A histidine on a beta strand sits amid this site, with valine and isoleucine nearby and a helix and loops around them. The target is a methyltransferase small domain-containing protein from Candidatus Thorarchaeota.

Target sequence: MKTVDKDRYDITVFPGVYPPSEDTYLLLDSLEIKPDDAFLEVGCGAGLITLVAAMKANDVVSIDSSLEAVRNTLQNLTRNDLLKNCHVIESDLLCALAPSSKFSLIVFNPPYLPQDDDQTDLDHALIGGEKGTEIAQRFIRQASEHLVAGGRIFVIVSTIADTDSIRETMTKCGFETETVAEASLFFEKIQVLRGVLW

Starting 89-residue minibinder: MSGFIYREGNFSHAYFLVDEENAKEIRKEVEKLIKEALENGAVEVKLIPKPEFGFVVLNAYDENGKLLLMIIFLFKTEEEAKKFLSEED

Every structure and binding verdict here comes from computation, not measurement. The binder's sheet covers that histidine, target His87, along with target Val61 and Ile89. Each variant is made from the running best, initially the starting design, and compared with it.

Problem: Which direction does predicted affinity move with Val57Tyr?

Solution: Sharply downward. Binder Val57, on strand 4, rests against target His87; with tyrosine, the complex cannot be modelled reliably. The large ring probably does not fit there. Valine stays.

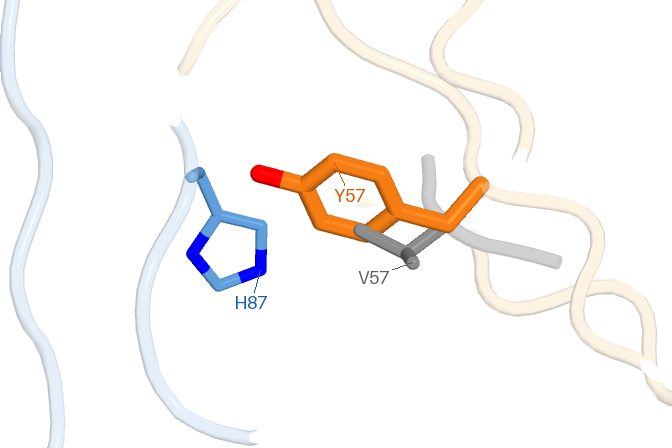
Val57Tyr beside target His87, with the old side chain gray, the new one orange and target residues blue. Only one of the repeated predictions is pictured each time, with dashes for its possible hydrogen bonds; only those that persist from model to model count as bonds in the text.

Problem: What predicted binding verdict would you give Tyr15Arg + Glu52Ile + Phe55Asp + Ile72Thr?

Solution: Unfavourable; predicted binding falls steeply, and the variant is dropped. Binder Tyr15, Phe55 and Ile72 originally cover target Val61, His87 and Ile89 between them, while binder Glu52 lies near target Asp59. No dependable pose emerges afterwards. Putting charged and polar groups over a largely nonpolar patch is a plausible cause.

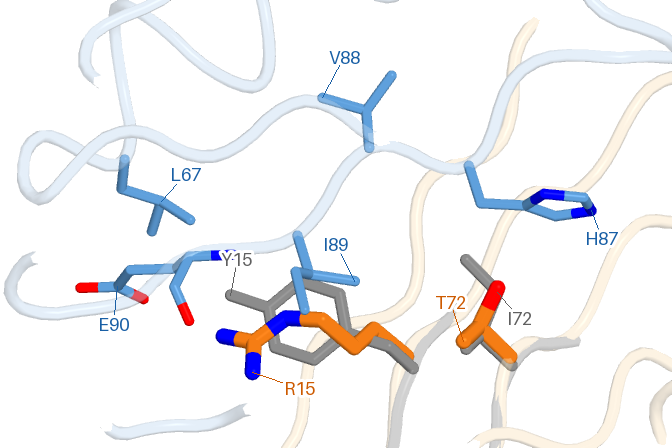
Tyr15Arg + Ile72Thr overlaid on the earlier pose, near target His87, Ile89 and Glu90.

Problem: What happens to modelled binding with Glu8Lys + Tyr15Phe + Phe53Gly + Ile72Val?

Solution: Modelled binding gets much weaker, so nothing is kept. Binder Glu8 only grazes the target helix, but binder Tyr15 hydrogen-bonds to target Glu90, and binder Phe53 and Ile72 supply nonpolar contact. The variant removes the hydroxyl, a ring and a methyl group, and its placement becomes uncertain. No single change is isolated.

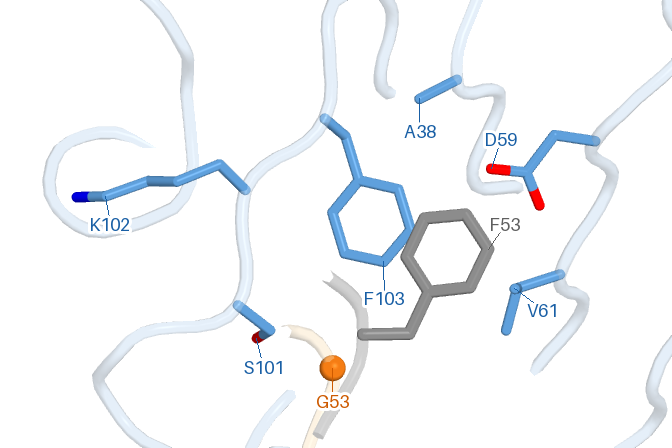
Phe53Gly near target Ala38, Asp59, Val61 and Phe103.

Problem: How would you characterise the predicted effect of Phe53Gly alone?

Solution: Unfavourable: predicted binding suffers greatly. From a binder loop, Phe53 nestles against target Ala38, Asp59, Val61 and Phe103. Glycine merely brushes target Ala98, Ser100 and Ser101. The ring appears to be a hydrophobic anchor, and it stays.

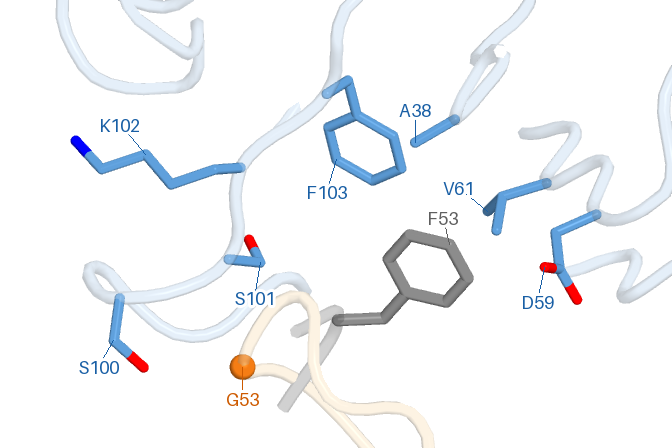
Phe53Gly with target Ala38, Val61, Ser100, Ser101 and Phe103.

Problem: Which way does computed affinity move with Tyr15Phe + Leu47Val + Phe53Gly + Ile72Val?

Solution: Far downward, and the variant is discarded. Besides the Phe53 contacts, the binder loses Tyr15's hydrogen bond to target Glu90, Ile72's contact with target Ile89 and Glu52's backbone bond to target Lys102. Binder position 47 has no stable contact either way. New packing against target Leu74, Ala96 and Leu97 does not compensate; the missing ring alone could explain the fall.

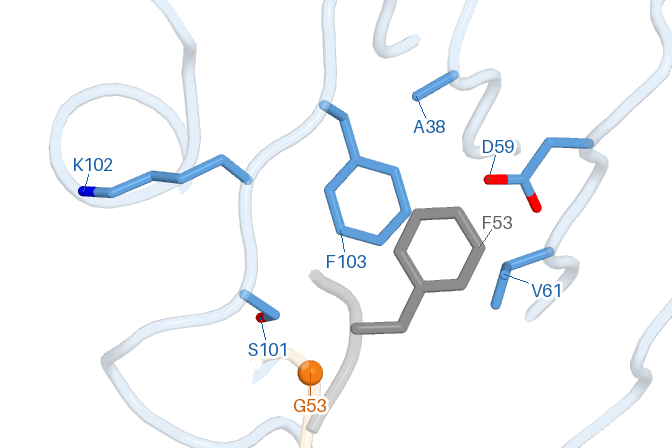
Phe53Gly beside target Val61, Lys102 and Phe103.

Problem: What predicted verdict would you give Met1Val + Glu8Asp + Glu52Arg + Phe55Tyr?

Solution: Neutral; predicted binding is about flat. Binder Arg52 removes a negative charge near target Asp59 and touches target Ala38. Binder Tyr55 keeps the ring's packing and adds a hydrogen bond to target His87. Binder positions 1 and 8 make little or no contact. The contacts do not explain the lack of gain, and the running best stands.

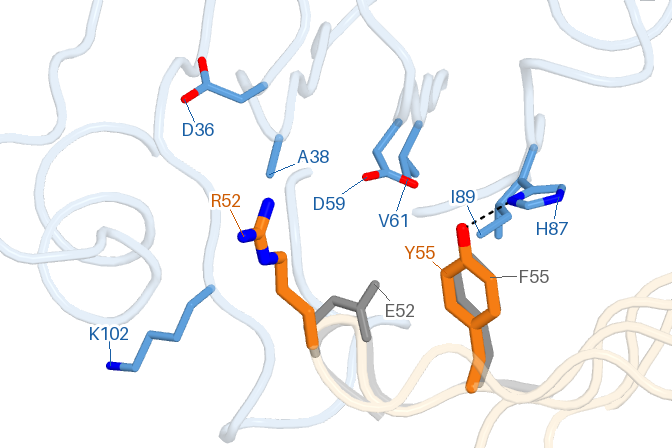
Glu52Arg + Phe55Tyr near target Ala38, Asp59, Val61 and His87.

Problem: What happens to predicted binding if we go with Tyr6Phe?

Solution: Nothing really; the prediction is roughly unchanged. On binder strand 1, either ring lies against target Leu74, and phenylalanine also meets target Arg71 and Gln75. The hydroxyl seems dispensable here, but the change is not adopted.

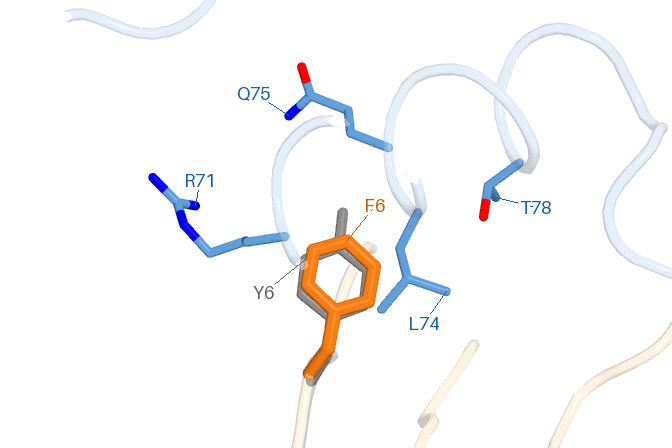
Tyr6Phe with target Arg71, Leu74 and Gln75.

Problem: How would you characterise the modelled effect of Phe4Ile + Lys50Gln + Phe55Lys + Leu74Pro?

Solution: Unfavourable: modelled binding suffers badly, and none is retained. The changes remove binder Phe4's ring from the target helix, binder Lys50's salt bridge to target Asp59, and binder Phe55's ring from target Val61 and His87. Proline may also distort binder strand 5, where leucine touches target Ile89. Without a trustworthy pose, the new contacts are unknown.

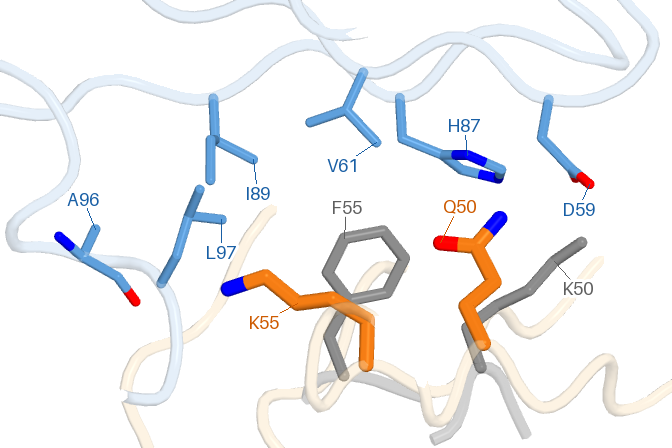
Lys50Gln + Phe55Lys overlaid on the earlier pose, near target Asp59, Val61 and His87.

Problem: Which direction does predicted affinity move with Met1Asn?

Solution: Nowhere much, and the running best stays put. Neither residue at the binder's N-terminus holds a contact with the target, which probably explains the indifference.

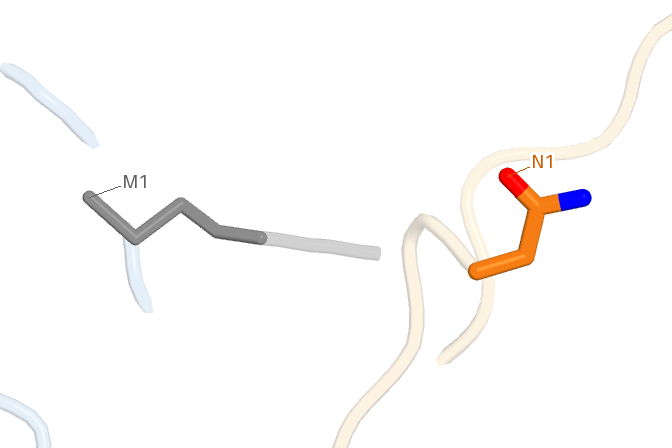
Met1Asn, with the old binder overlaid on the new pose and no target residue close enough to draw.

Problem: What computed verdict would you give His13Phe + Tyr15Phe + Phe53Gly + Ile72Pro?

Solution: Unfavourable; computed binding drops heavily, so the variant is set aside. Originally, binder His13 touches target Leu74, binder Tyr15 bonds to target Glu90, and binder Ile72 covers target His87 and Ile89. The variant finds no convincing placement. Losing binder Phe53 could suffice, and proline in a strand may add damage.

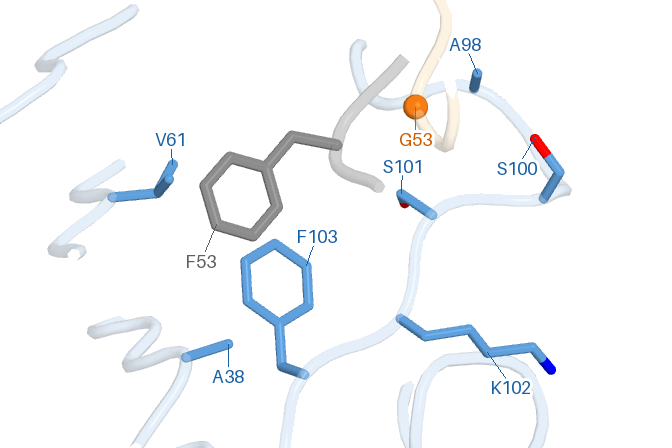
Phe53Gly overlaid on the earlier pose, near target Ala38, Val61 and Phe103.

Problem: What happens to predicted binding with Phe11Tyr?

Solution: It is predicted to improve, making this the running best. Both rings, on binder strand 2, lean on target Leu83. Nearby, binder His13 gains packing against target Val88 and a hydrogen bond to its backbone. The hydroxyl shows no bond of its own, so the benefit may come indirectly, through how the strand settles.

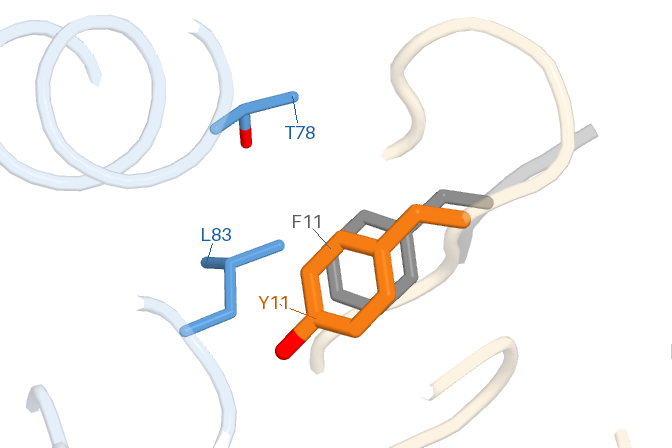
Phe11Tyr beside target Thr78 and Leu83.

Problem: How would you characterise the predicted effect of Gly3Glu + Glu52Arg + Thr77Ser + Glu78Leu?

Solution: Favourable: predicted binding improves, and all four join the running best. Of these binder positions, only 52 steadily touches the target. Arginine removes the like charge near target Asp59, meets target Ala38 and hydrogen-bonds to target Asp36's backbone. Binder Phe4 also gains target Leu74, while binder His13 loses its packing against target Val88. Arginine plausibly suits this acidic edge, but it also appears in an earlier neutral variant and cannot take sole credit.

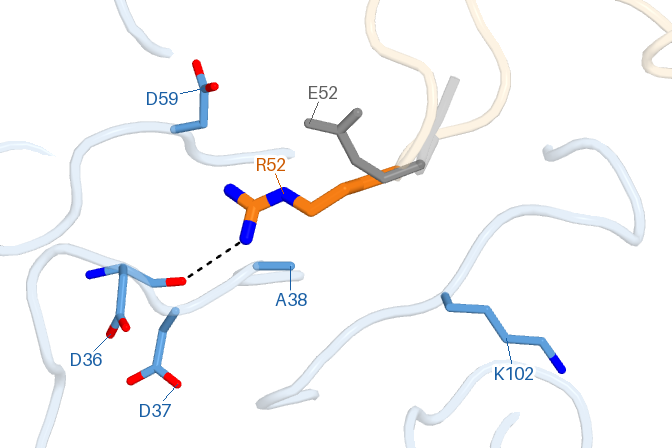
Glu52Arg near target Asp36, Ala38, Asp59 and Lys102.

Problem: Which way does modelled affinity move with binder Asn59Asp?

Solution: It stays roughly level, and the change is left behind. Neither side chain on binder strand 4 engages the target consistently. A new contact between binder Tyr61 and target Lys84 brings no evident benefit.

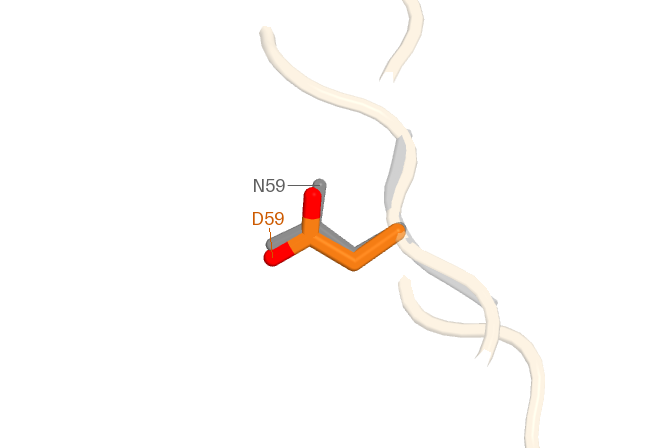
Asn59Asp, with no target residue near enough to draw.

Problem: What predicted verdict would you give Phe4Leu + Lys50Val + Arg52Gln + Val57Ser?

Solution: Unfavourable; predicted binding goes far down, and the running best holds. Binder Leu4 only skims the target helix, and binder Ser57 hardly reaches target His87. The salt bridge to target Asp59 disappears, as do binder position 52's contacts with target Asp36 and Ala38. These smaller side chains probably loosen several regions at once.

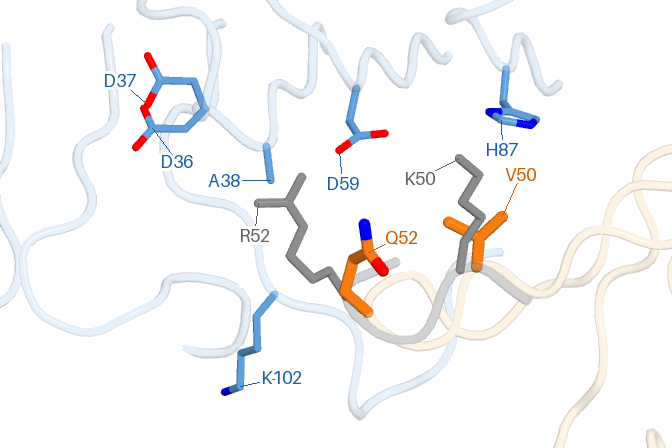
Arg52Gln + Lys50Val near target Asp36, Ala38, Asp59 and His87.

Problem: What happens to computed binding with Phe4Tyr + Tyr11Arg + Arg52Ala + Lys76His?

Solution: Computed binding gets weaker, and nothing carries forward. Binder Tyr4 hydrogen-bonds to target Arg71 but gives up target Val70 and Leu74. Binder Arg11 trades target Leu83 for Thr78, and binder His13 loses its bond to target Val88. Binder Ala52 retains only the backbone bond to target Lys102, while binder position 76 still just grazes target Pro99. The losses presumably outweigh the new bond.

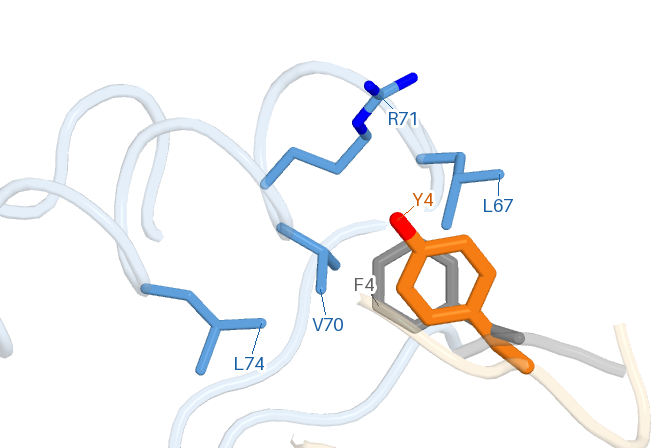
Phe4Tyr with target Leu67, Val70, Arg71 and Leu74.

The overall best carries Gly3Glu + Phe11Tyr + Glu52Arg + Thr77Ser + Glu78Leu and is predicted to bind far better than the start.

Final sequence: MSEFIYREGNYSHAYFLVDEENAKEIRKEVEKLIKEALENGAVEVKLIPKPRFGFVVLNAYDENGKLLLMIIFLFKSLEEAKKFLSEED

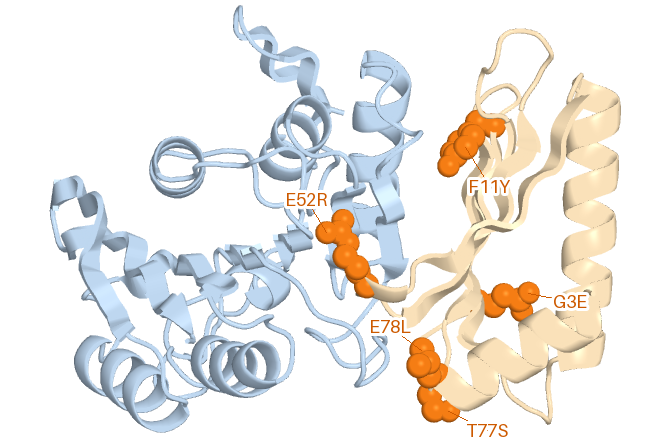
The final complex, target pale blue and binder pale orange, with side chains that differ from the start as orange spheres.

The predictions favour a largely nonpolar binder sheet, with Tyr15, Phe55, Val57, Met70, Ile72 and Leu74 covering target Val61, His87 and Ile89. Single changes give the clearest binder preferences: keep Phe53's ring against target Ala38, Val61 and Phe103, keep compact valine at 57, and choose tyrosine over phenylalanine at 11.

Combined changes suggest, less firmly, binder Phe4 against the target helix, binder Lys50 opposite target Asp59, and binder Arg52 beside target Asp36. Either tested ring serves at binder position 6. The predictions disfavour glycine at binder 53 and tyrosine at 57 and, with less certainty, charges at 15 or 55 and proline in the contacting strands.